# Minibinder mutations against an Actinomycetes carrier domain-containing protein

The target was a carrier domain-containing protein from Actinomycetes, possibly a single domain of it.

Target sequence: MTVSELHHDLAGLVVEASDGQISAADALAEPESLGLLGLTSLGYVRLIQAVEHRYGVVVEPDDDVSGLDTVPALADYLHSRGV

Starting binder sequence: DPLAGMNLAEKQAYVRRVIRKPKAVPMFKILTRAIEKLRKVRRDLAAAGISGAEGERIYRRRLYQYVAEADKKIAVANKPLNKLERKLLGLVNN

Co-folded model of the target and the binder:
Amino acid sequence: MTVSELHHDLAGLVVEASDGQISAADALAEPESLGLLGLTSLGYVRLIQAVEHRYGVVVEPDDDVSGLDTVPALADYLHSRGV
Amino acid sequence: DPLAGMNLAEKQAYVRRVIRKPKAVPMFKILTRAIEKLRKVRRDLAAAGISGAEGERIYRRRLYQYVAEADKKIAVANKPLNKLERKLLGLVNN
């Protein structure tokens, strides 16, 4: 999967996790935190679970989870896991 | 006024940097622990042979329970906004 394809896939997962409250364009453009776009704790849980399911990864509490808060950071995390 | 001379975009960037900066790590640890519990719920339902609408109802009840518990822990882990931070948020939200 190309980097561009991965970013777009992840933006789509953000849209779904937020029930459409966050647009794909806004998710792609956010440089610091999806929480600043209004992603809730439920939204974060749904997003992380969607990422686990779609890419076949398990996100552990001991992982560097600081990288789960933007689309580019999620992509970097997945790349480090062989995605 | 720490925001004097800033336009809206500059105020938003300042607030994002000053207010959001210290809080992400405790939140994500709490959330990933909630996700571990939810994985166990999935395993327990599978082991019990519970699927379909019944399994989904049980899972969703646990999901909302664990998210509510996580929210309480996140609120405790985050320091209360001080007077300046509340004022800055008010300026951005207007």

All structures and binding effects here were predicted by a model, and experiments might show otherwise.

## F28W on the starting design

F28W rendered the binder less potent in the prediction. In the binder's first helix, F28 had rested against target Y44 and the loop residues V65, L68 and D69. Tryptophan kept only L68 of these and turned toward target I48 and V59, while binder I35 lost touch with target Q49. The larger ring probably fitted this spot less well. The starting design remained the current lead.

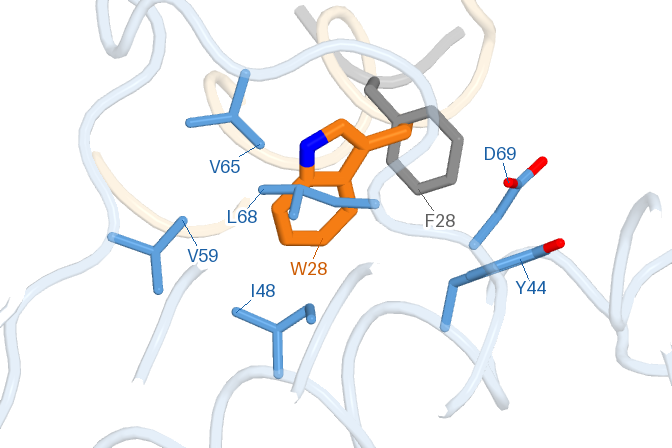
F28W with the old side chain in gray, the new one in orange, and target Y44, I48, V59, V65, L68 and D69 in blue. The close-ups each come from a single predicted structure, whose polar contacts are dashed; only those that persist from model to model count as bonds in the text.

## I35E

Carrying I35E, the binder was predicted to interact far more weakly than the current lead. Binder I35, also in the first helix, had packed against V45, I48 and Q49 on a target helix. The variant could not be placed reliably on the target, plausibly because a carboxylate is costly to bury against such a hydrophobic surface. It was dropped.

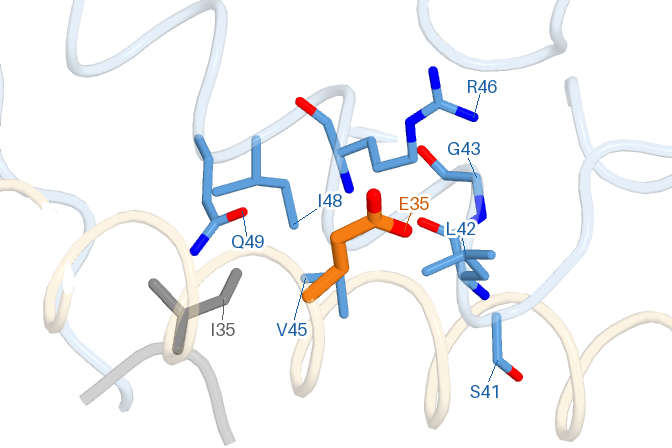
I35E laid onto the current lead's pose, near target V45, I48 and Q49.

## D71E

Predicted binding after D71E was about the same. D71, in the binder's second helix, had hydrogen-bonded to target S41. The longer glutamate kept that bond and also leaned on the serine, although binder L31 lost its own contact there. Either acid seemed able to serve, and D71 stayed.

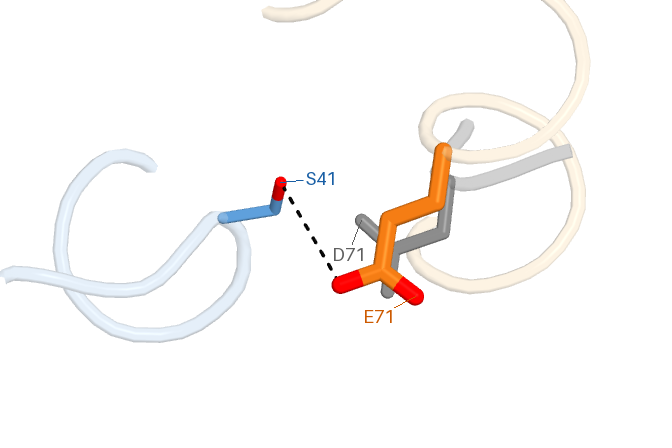
D71E beside target S41.

## F28I

Bottom line on F28I: predicted binding was essentially unaffected. Isoleucine preserved the contacts with target Y44, V65 and D69 and exchanged target L68 for G67. An aromatic ring thus appeared dispensable if a moderately sized hydrophobic group took its place. With no clear gain, the current lead kept F28.

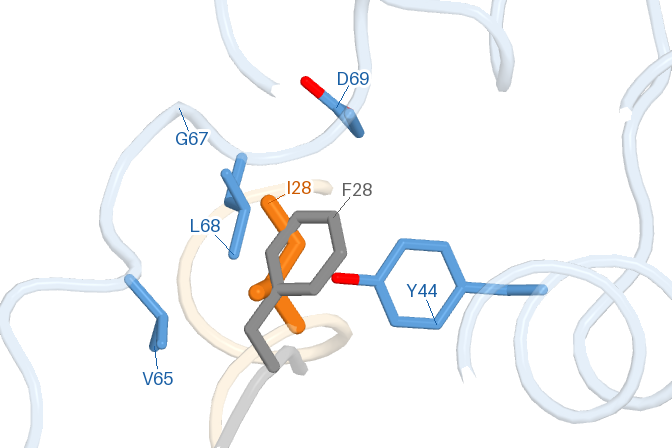
F28I among target Y44, V65, G67, L68 and D69.

## T32Y+R33Y+I35Y+V67Y

T32Y+R33Y+I35Y+V67Y left the binder far less potent in the model. Binder T32 and R33 had lain against target P61, binder I35 against the target helix, and binder V67, in the second helix, against target S41 and L42. With tyrosines at these positions, no dependable complex emerged. Crowding was a likely cause, though no single mutation could be blamed, and none was kept.

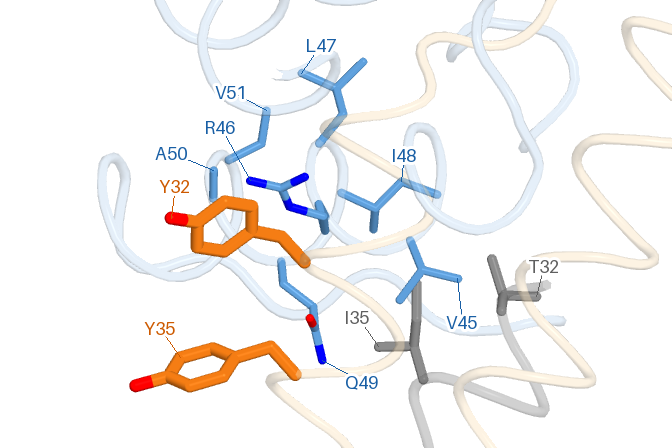
T32Y and I35Y laid onto the current lead's pose, near target V45, I48 and Q49.

## T32I

With T32I, the binder formed a stronger predicted interaction than the current lead did. Threonine, in the binder's first helix, had packed only on target P61. Isoleucine also reached V59, E60 and V65 in the same target loop, and binder F28 picked up target I48. Replacing a hydroxyl with more hydrocarbon may have filled the space beside the loop better. This variant became the current lead.

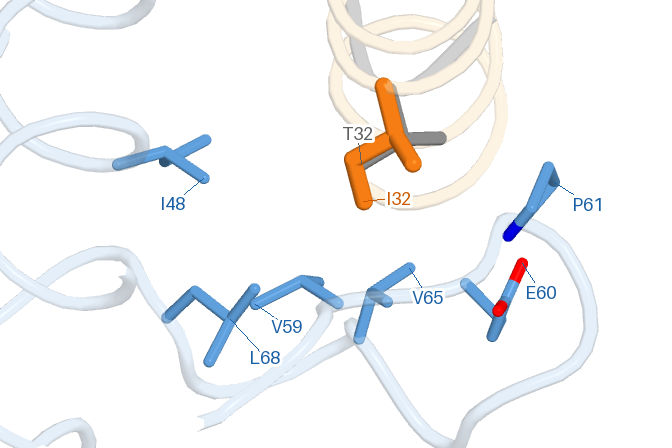
T32I with target I48, V59, E60, P61, V65 and L68.

## L31A

Modelled binding after L31A was much weaker. Leucine had extended from the binder's first helix to target S41 and Y44. Alanine touched target Y44 and V45 but no longer S41, and binder I32 lost its contact with target E60. A lone methyl group probably left a gap in the hydrophobic center of the interface. L31 was retained.

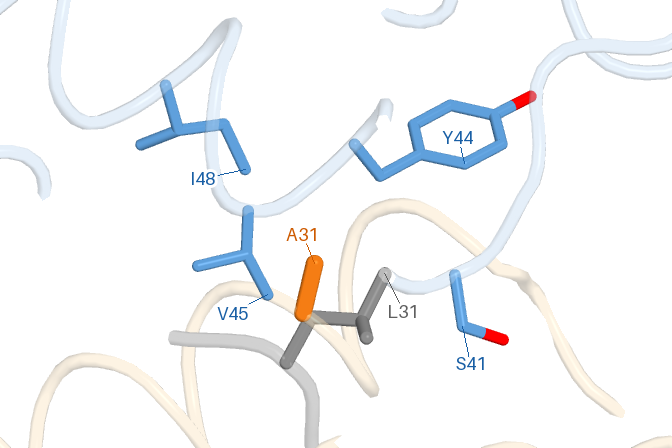
L31A facing target S41, Y44, V45 and I48.

## F28S+I32W+E36M+L63M

Bottom line on F28S+I32W+E36M+L63M: far poorer predicted binding. The binder shifted on the target. Its S28 hydrogen-bonded to target D69 and the backbone of V65 and S66, but lacked the phenylalanine's packing on I48 and L68. Binder W32 kept only target P61 from the isoleucine's loop contacts. Binder M36 stayed on target P61, and binder M63 added target V45 to its L42 contact.

The new hydrogen bonds apparently did not make up for the lost packing, although the mutations could not be judged separately. The current lead was unchanged.

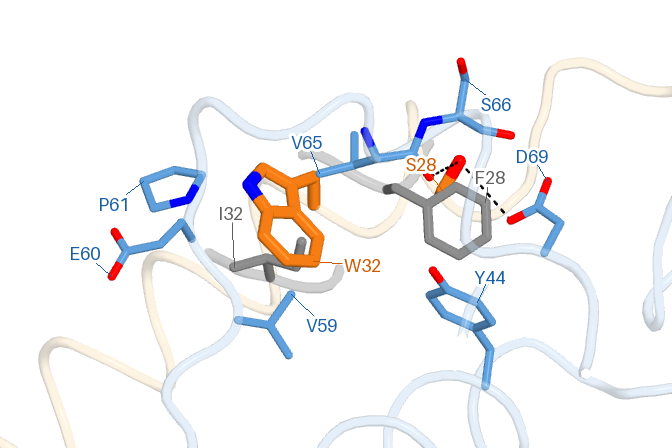
F28S and I32W with target Y44, V59, E60, P61, V65, S66 and D69.

## N82D

N82D made the binder more potent, according to the prediction. Neither asparagine nor aspartate at this position in the binder's second helix held any lasting contact with the target, so the contacts did not explain the gain. The variant became the current lead, now carrying T32I+N82D.

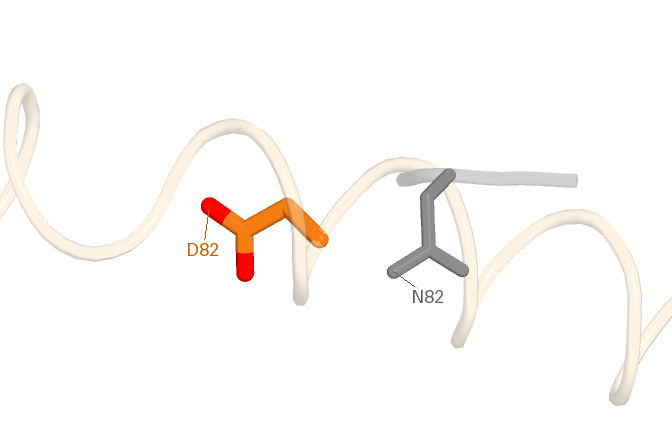
N82D, with the old binder laid onto the new pose and no target residue close enough to draw.

## V25P

Carrying V25P, the binder formed a predicted interaction that roughly matched the current lead's. Valine, in the binder's first helix, had only grazed target V65 and S66, and proline still brushed V65. Proline often disturbs helices, but it seemed tolerated at this edge of the interface. V25 stayed.

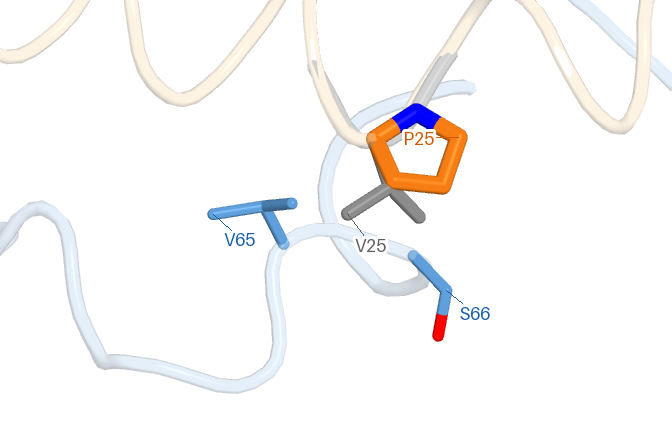
V25P near target V65 and S66.

## F28W on the T32I+N82D design

Computed binding after F28W was weaker. This time tryptophan kept the phenylalanine's contacts with target Y44, I48, V65, L68 and D69, and added S66. However, binder L31 lost target V45, and binder I35 again lost target Q49. The extra bulk may have eased the neighboring helix turns away from the target, so F28 was kept.

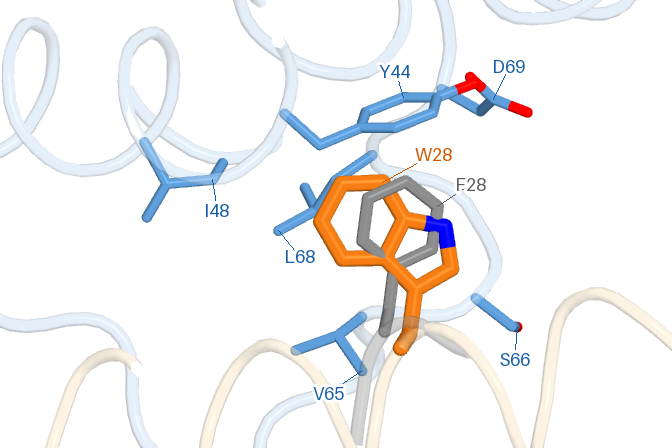
F28W among target Y44, I48, V65, S66, L68 and D69.

## Y59F

Bottom line on Y59F: little change in predicted binding. Y59, in the binder's second helix, had hydrogen-bonded to target Q49. Without the hydroxyl, phenylalanine only skimmed that residue. The bond evidently contributed little, perhaps because water could satisfy the glutamine equally well. The current lead kept Y59.

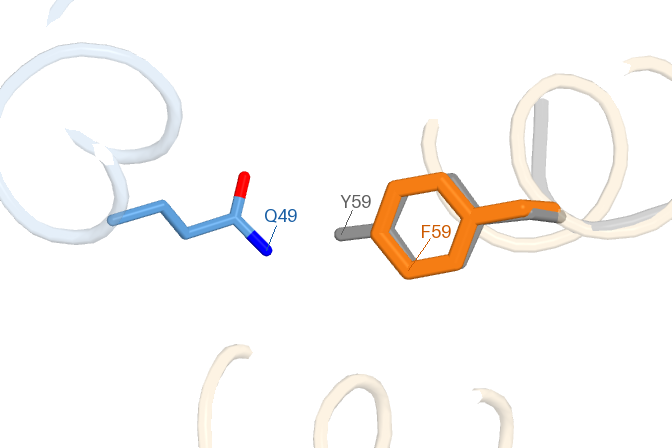
Y59F beside target Q49.

## P22L+I35V+R60E+Q65E

P22L+I35V+R60E+Q65E raised the binder's predicted potency. Only position 35 was in steady contact with the target, and the smaller valine packed on target V45, I48 and Q49 just as isoleucine had. Binder position 22 in the first helix and positions 60 and 65 in the second made no lasting contact before or after, while binder F28 lost target I48.

The contacts offered no clear reason for the gain, and no mutation could be credited alone. All four were carried into the current lead.

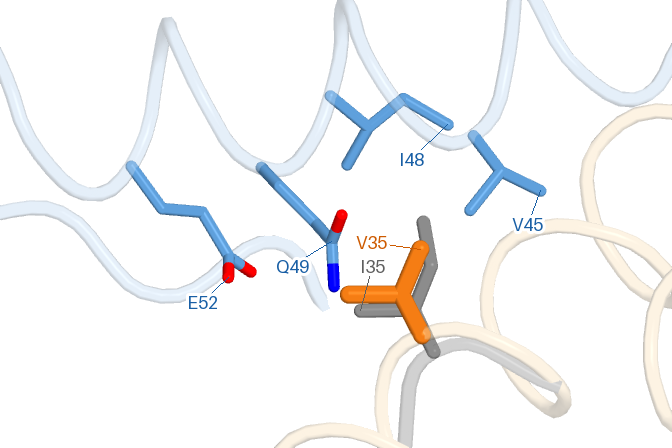
I35V facing target V45, I48, Q49 and E52.

## I32T

With I32T, the binder's modelled interaction was about as strong as that of the current lead. The restored threonine touched target P61 and V65 but gave up V59 and E60, and binder L31 lost target V45. Isoleucine's earlier advantage therefore seemed to depend on the rest of the binder, and its wider reach was not essential here. I32 was nonetheless retained.

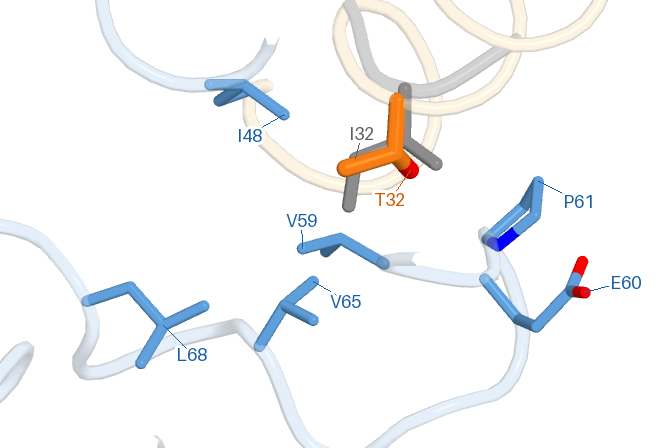
I32T with target I48, V59, E60, P61, V65 and L68.

## V25I

Expected binding after V25I was much the same. Like proline before it, isoleucine made only glancing contact with target V65 and lost the valine's light touch on S66. Binder I32 gained target L68 without evident benefit. Position 25 again looked peripheral, and the mutation was not adopted.

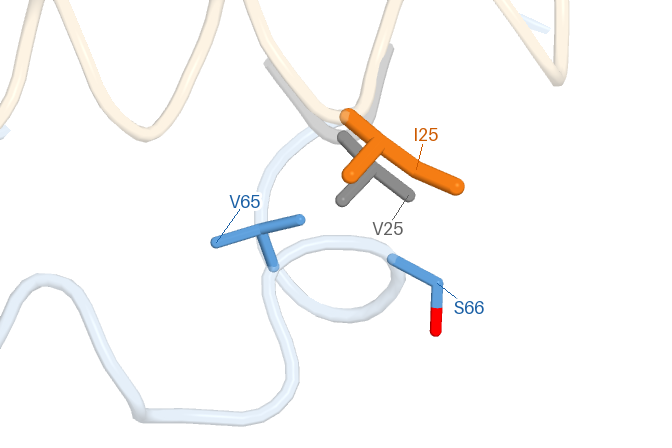
V25I near target V65 and S66.

## R20H+V35N+R39Y+D71S

Bottom line on R20H+V35N+R39Y+D71S: poorer predicted binding. In the binder's first helix, H20 replaced a salt bridge to target E32 with a hydrogen bond to S33, while still touching L36. Binder N35 traded packing on target V45, I48 and Q49 for hydrogen bonds to Q49 and E52. Binder Y39 hydrogen-bonded to target E52 in place of a salt bridge, and binder S71 kept the bond to target S41.

Losing hydrophobic contact at position 35 was a plausible cause, consistent with I35E, but it was not isolated here. The variant was set aside.

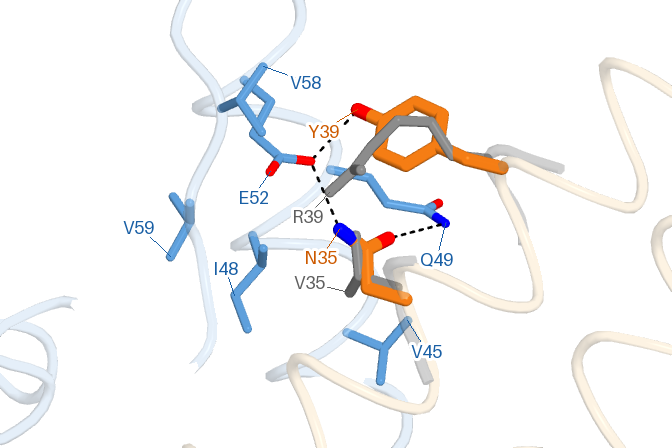
V35N and R39Y with target V45, I48, Q49, E52, V58 and V59.

## I32L+L38F+Y59F+L63I

I32L+L38F+Y59F+L63I lowered the binder's predicted potency. Binder L32 kept target V59 and P61 and gained I48, but lost E60 and V65. In the same helix, F38 packed on target V45, which leucine had only brushed. Binder F59 lost the hydrogen bond to target Q49, binder I63 largely withdrew from target L42, and binder V35 also lost target Q49.

Since Y59F alone had been neutral, the reshaped hydrophobic side chains were the likelier cause, though none could be singled out. The current lead stood.

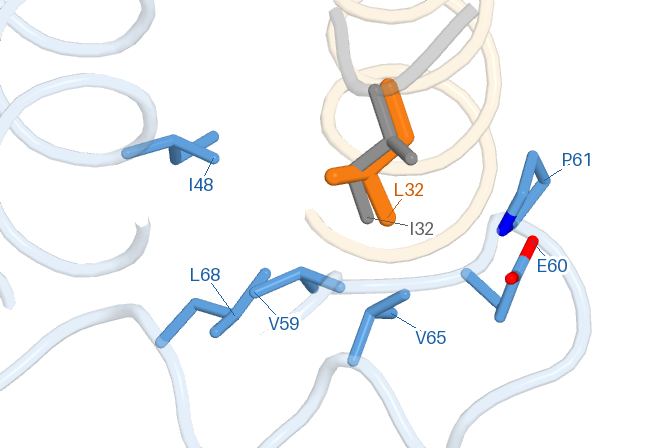
I32L with target I48, V59, E60, P61, V65 and L68.

## R39E

Carrying R39E, the binder formed a predicted interaction on a par with the current lead's. Arginine, in the binder's first helix, had made a salt bridge with target E52, and glutamate put a like charge there instead. Meanwhile, binder R17 gained a salt bridge with target E32. That may have offset the loss, or the original pair may have mattered little. R39 was kept.

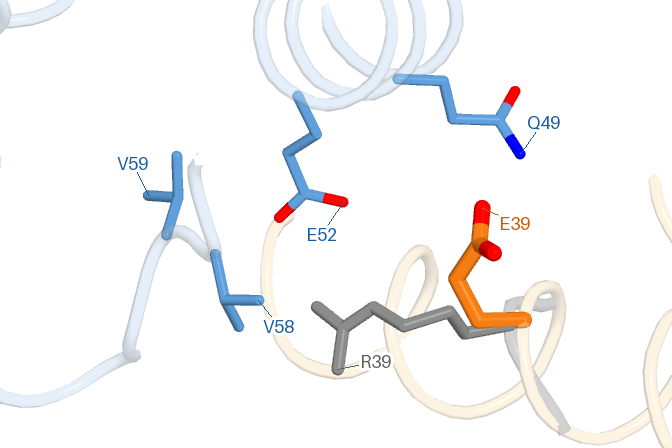
R39E near target Q49, E52, V58 and V59.

## The final design and what the target favored

The best design came from the P22L+I35V+R60E+Q65E variant and also carried T32I+N82D. Its predicted binding was far better than that of the starting design, and its interface was modelled with confidence.

Final binder sequence: DPLAGMNLAEKQAYVRRVIRKLKAVPMFKILIRAVEKLRKVRRDLAAAGISGAEGERIYERRLYEYVAEADKKIAVANKPLDKLERKLLGLVNN

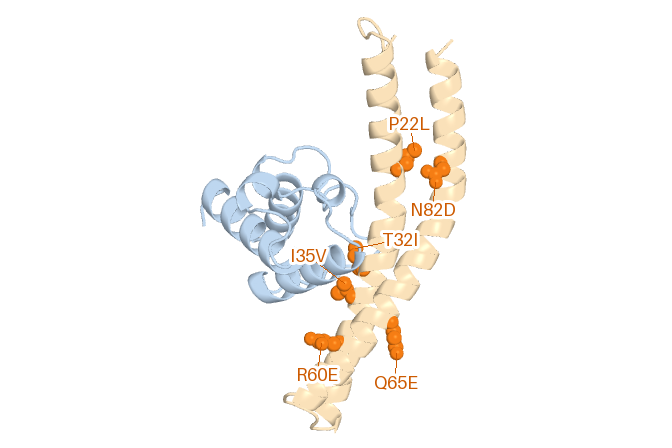
The whole final complex, with the target in pale blue, the binder in pale orange and the side chains that differ from the start as orange spheres.

The predictions favored a snug hydrophobic face on the binder's first helix, set against target Y44, V45 and I48 and the neighboring loop. Binder position 28 suited phenylalanine or isoleucine, and position 31 needed leucine over alanine. Position 35 did well with isoleucine or valine. At position 32, isoleucine reached more of the loop around target P61, although threonine served about as well in the later design. From the second helix, binder L63, Y64 and V67 covered target L42, but these were never changed individually.

Polar contacts appeared more negotiable. Binder position 71 accepted either acid opposite target S41, and neither the hydrogen bond from binder Y59 nor the salt bridge from binder R39 was required when removed alone. Binder position 25 was also permissive, and some predicted gain arose without any direct contact, as with N82D.

The predictions argued against tryptophan at binder position 28, alanine at 31 and a negative charge at 35. They also disfavored combinations that crowded the interface with large aromatic rings or traded its hydrophobic packing for hydrogen bonds.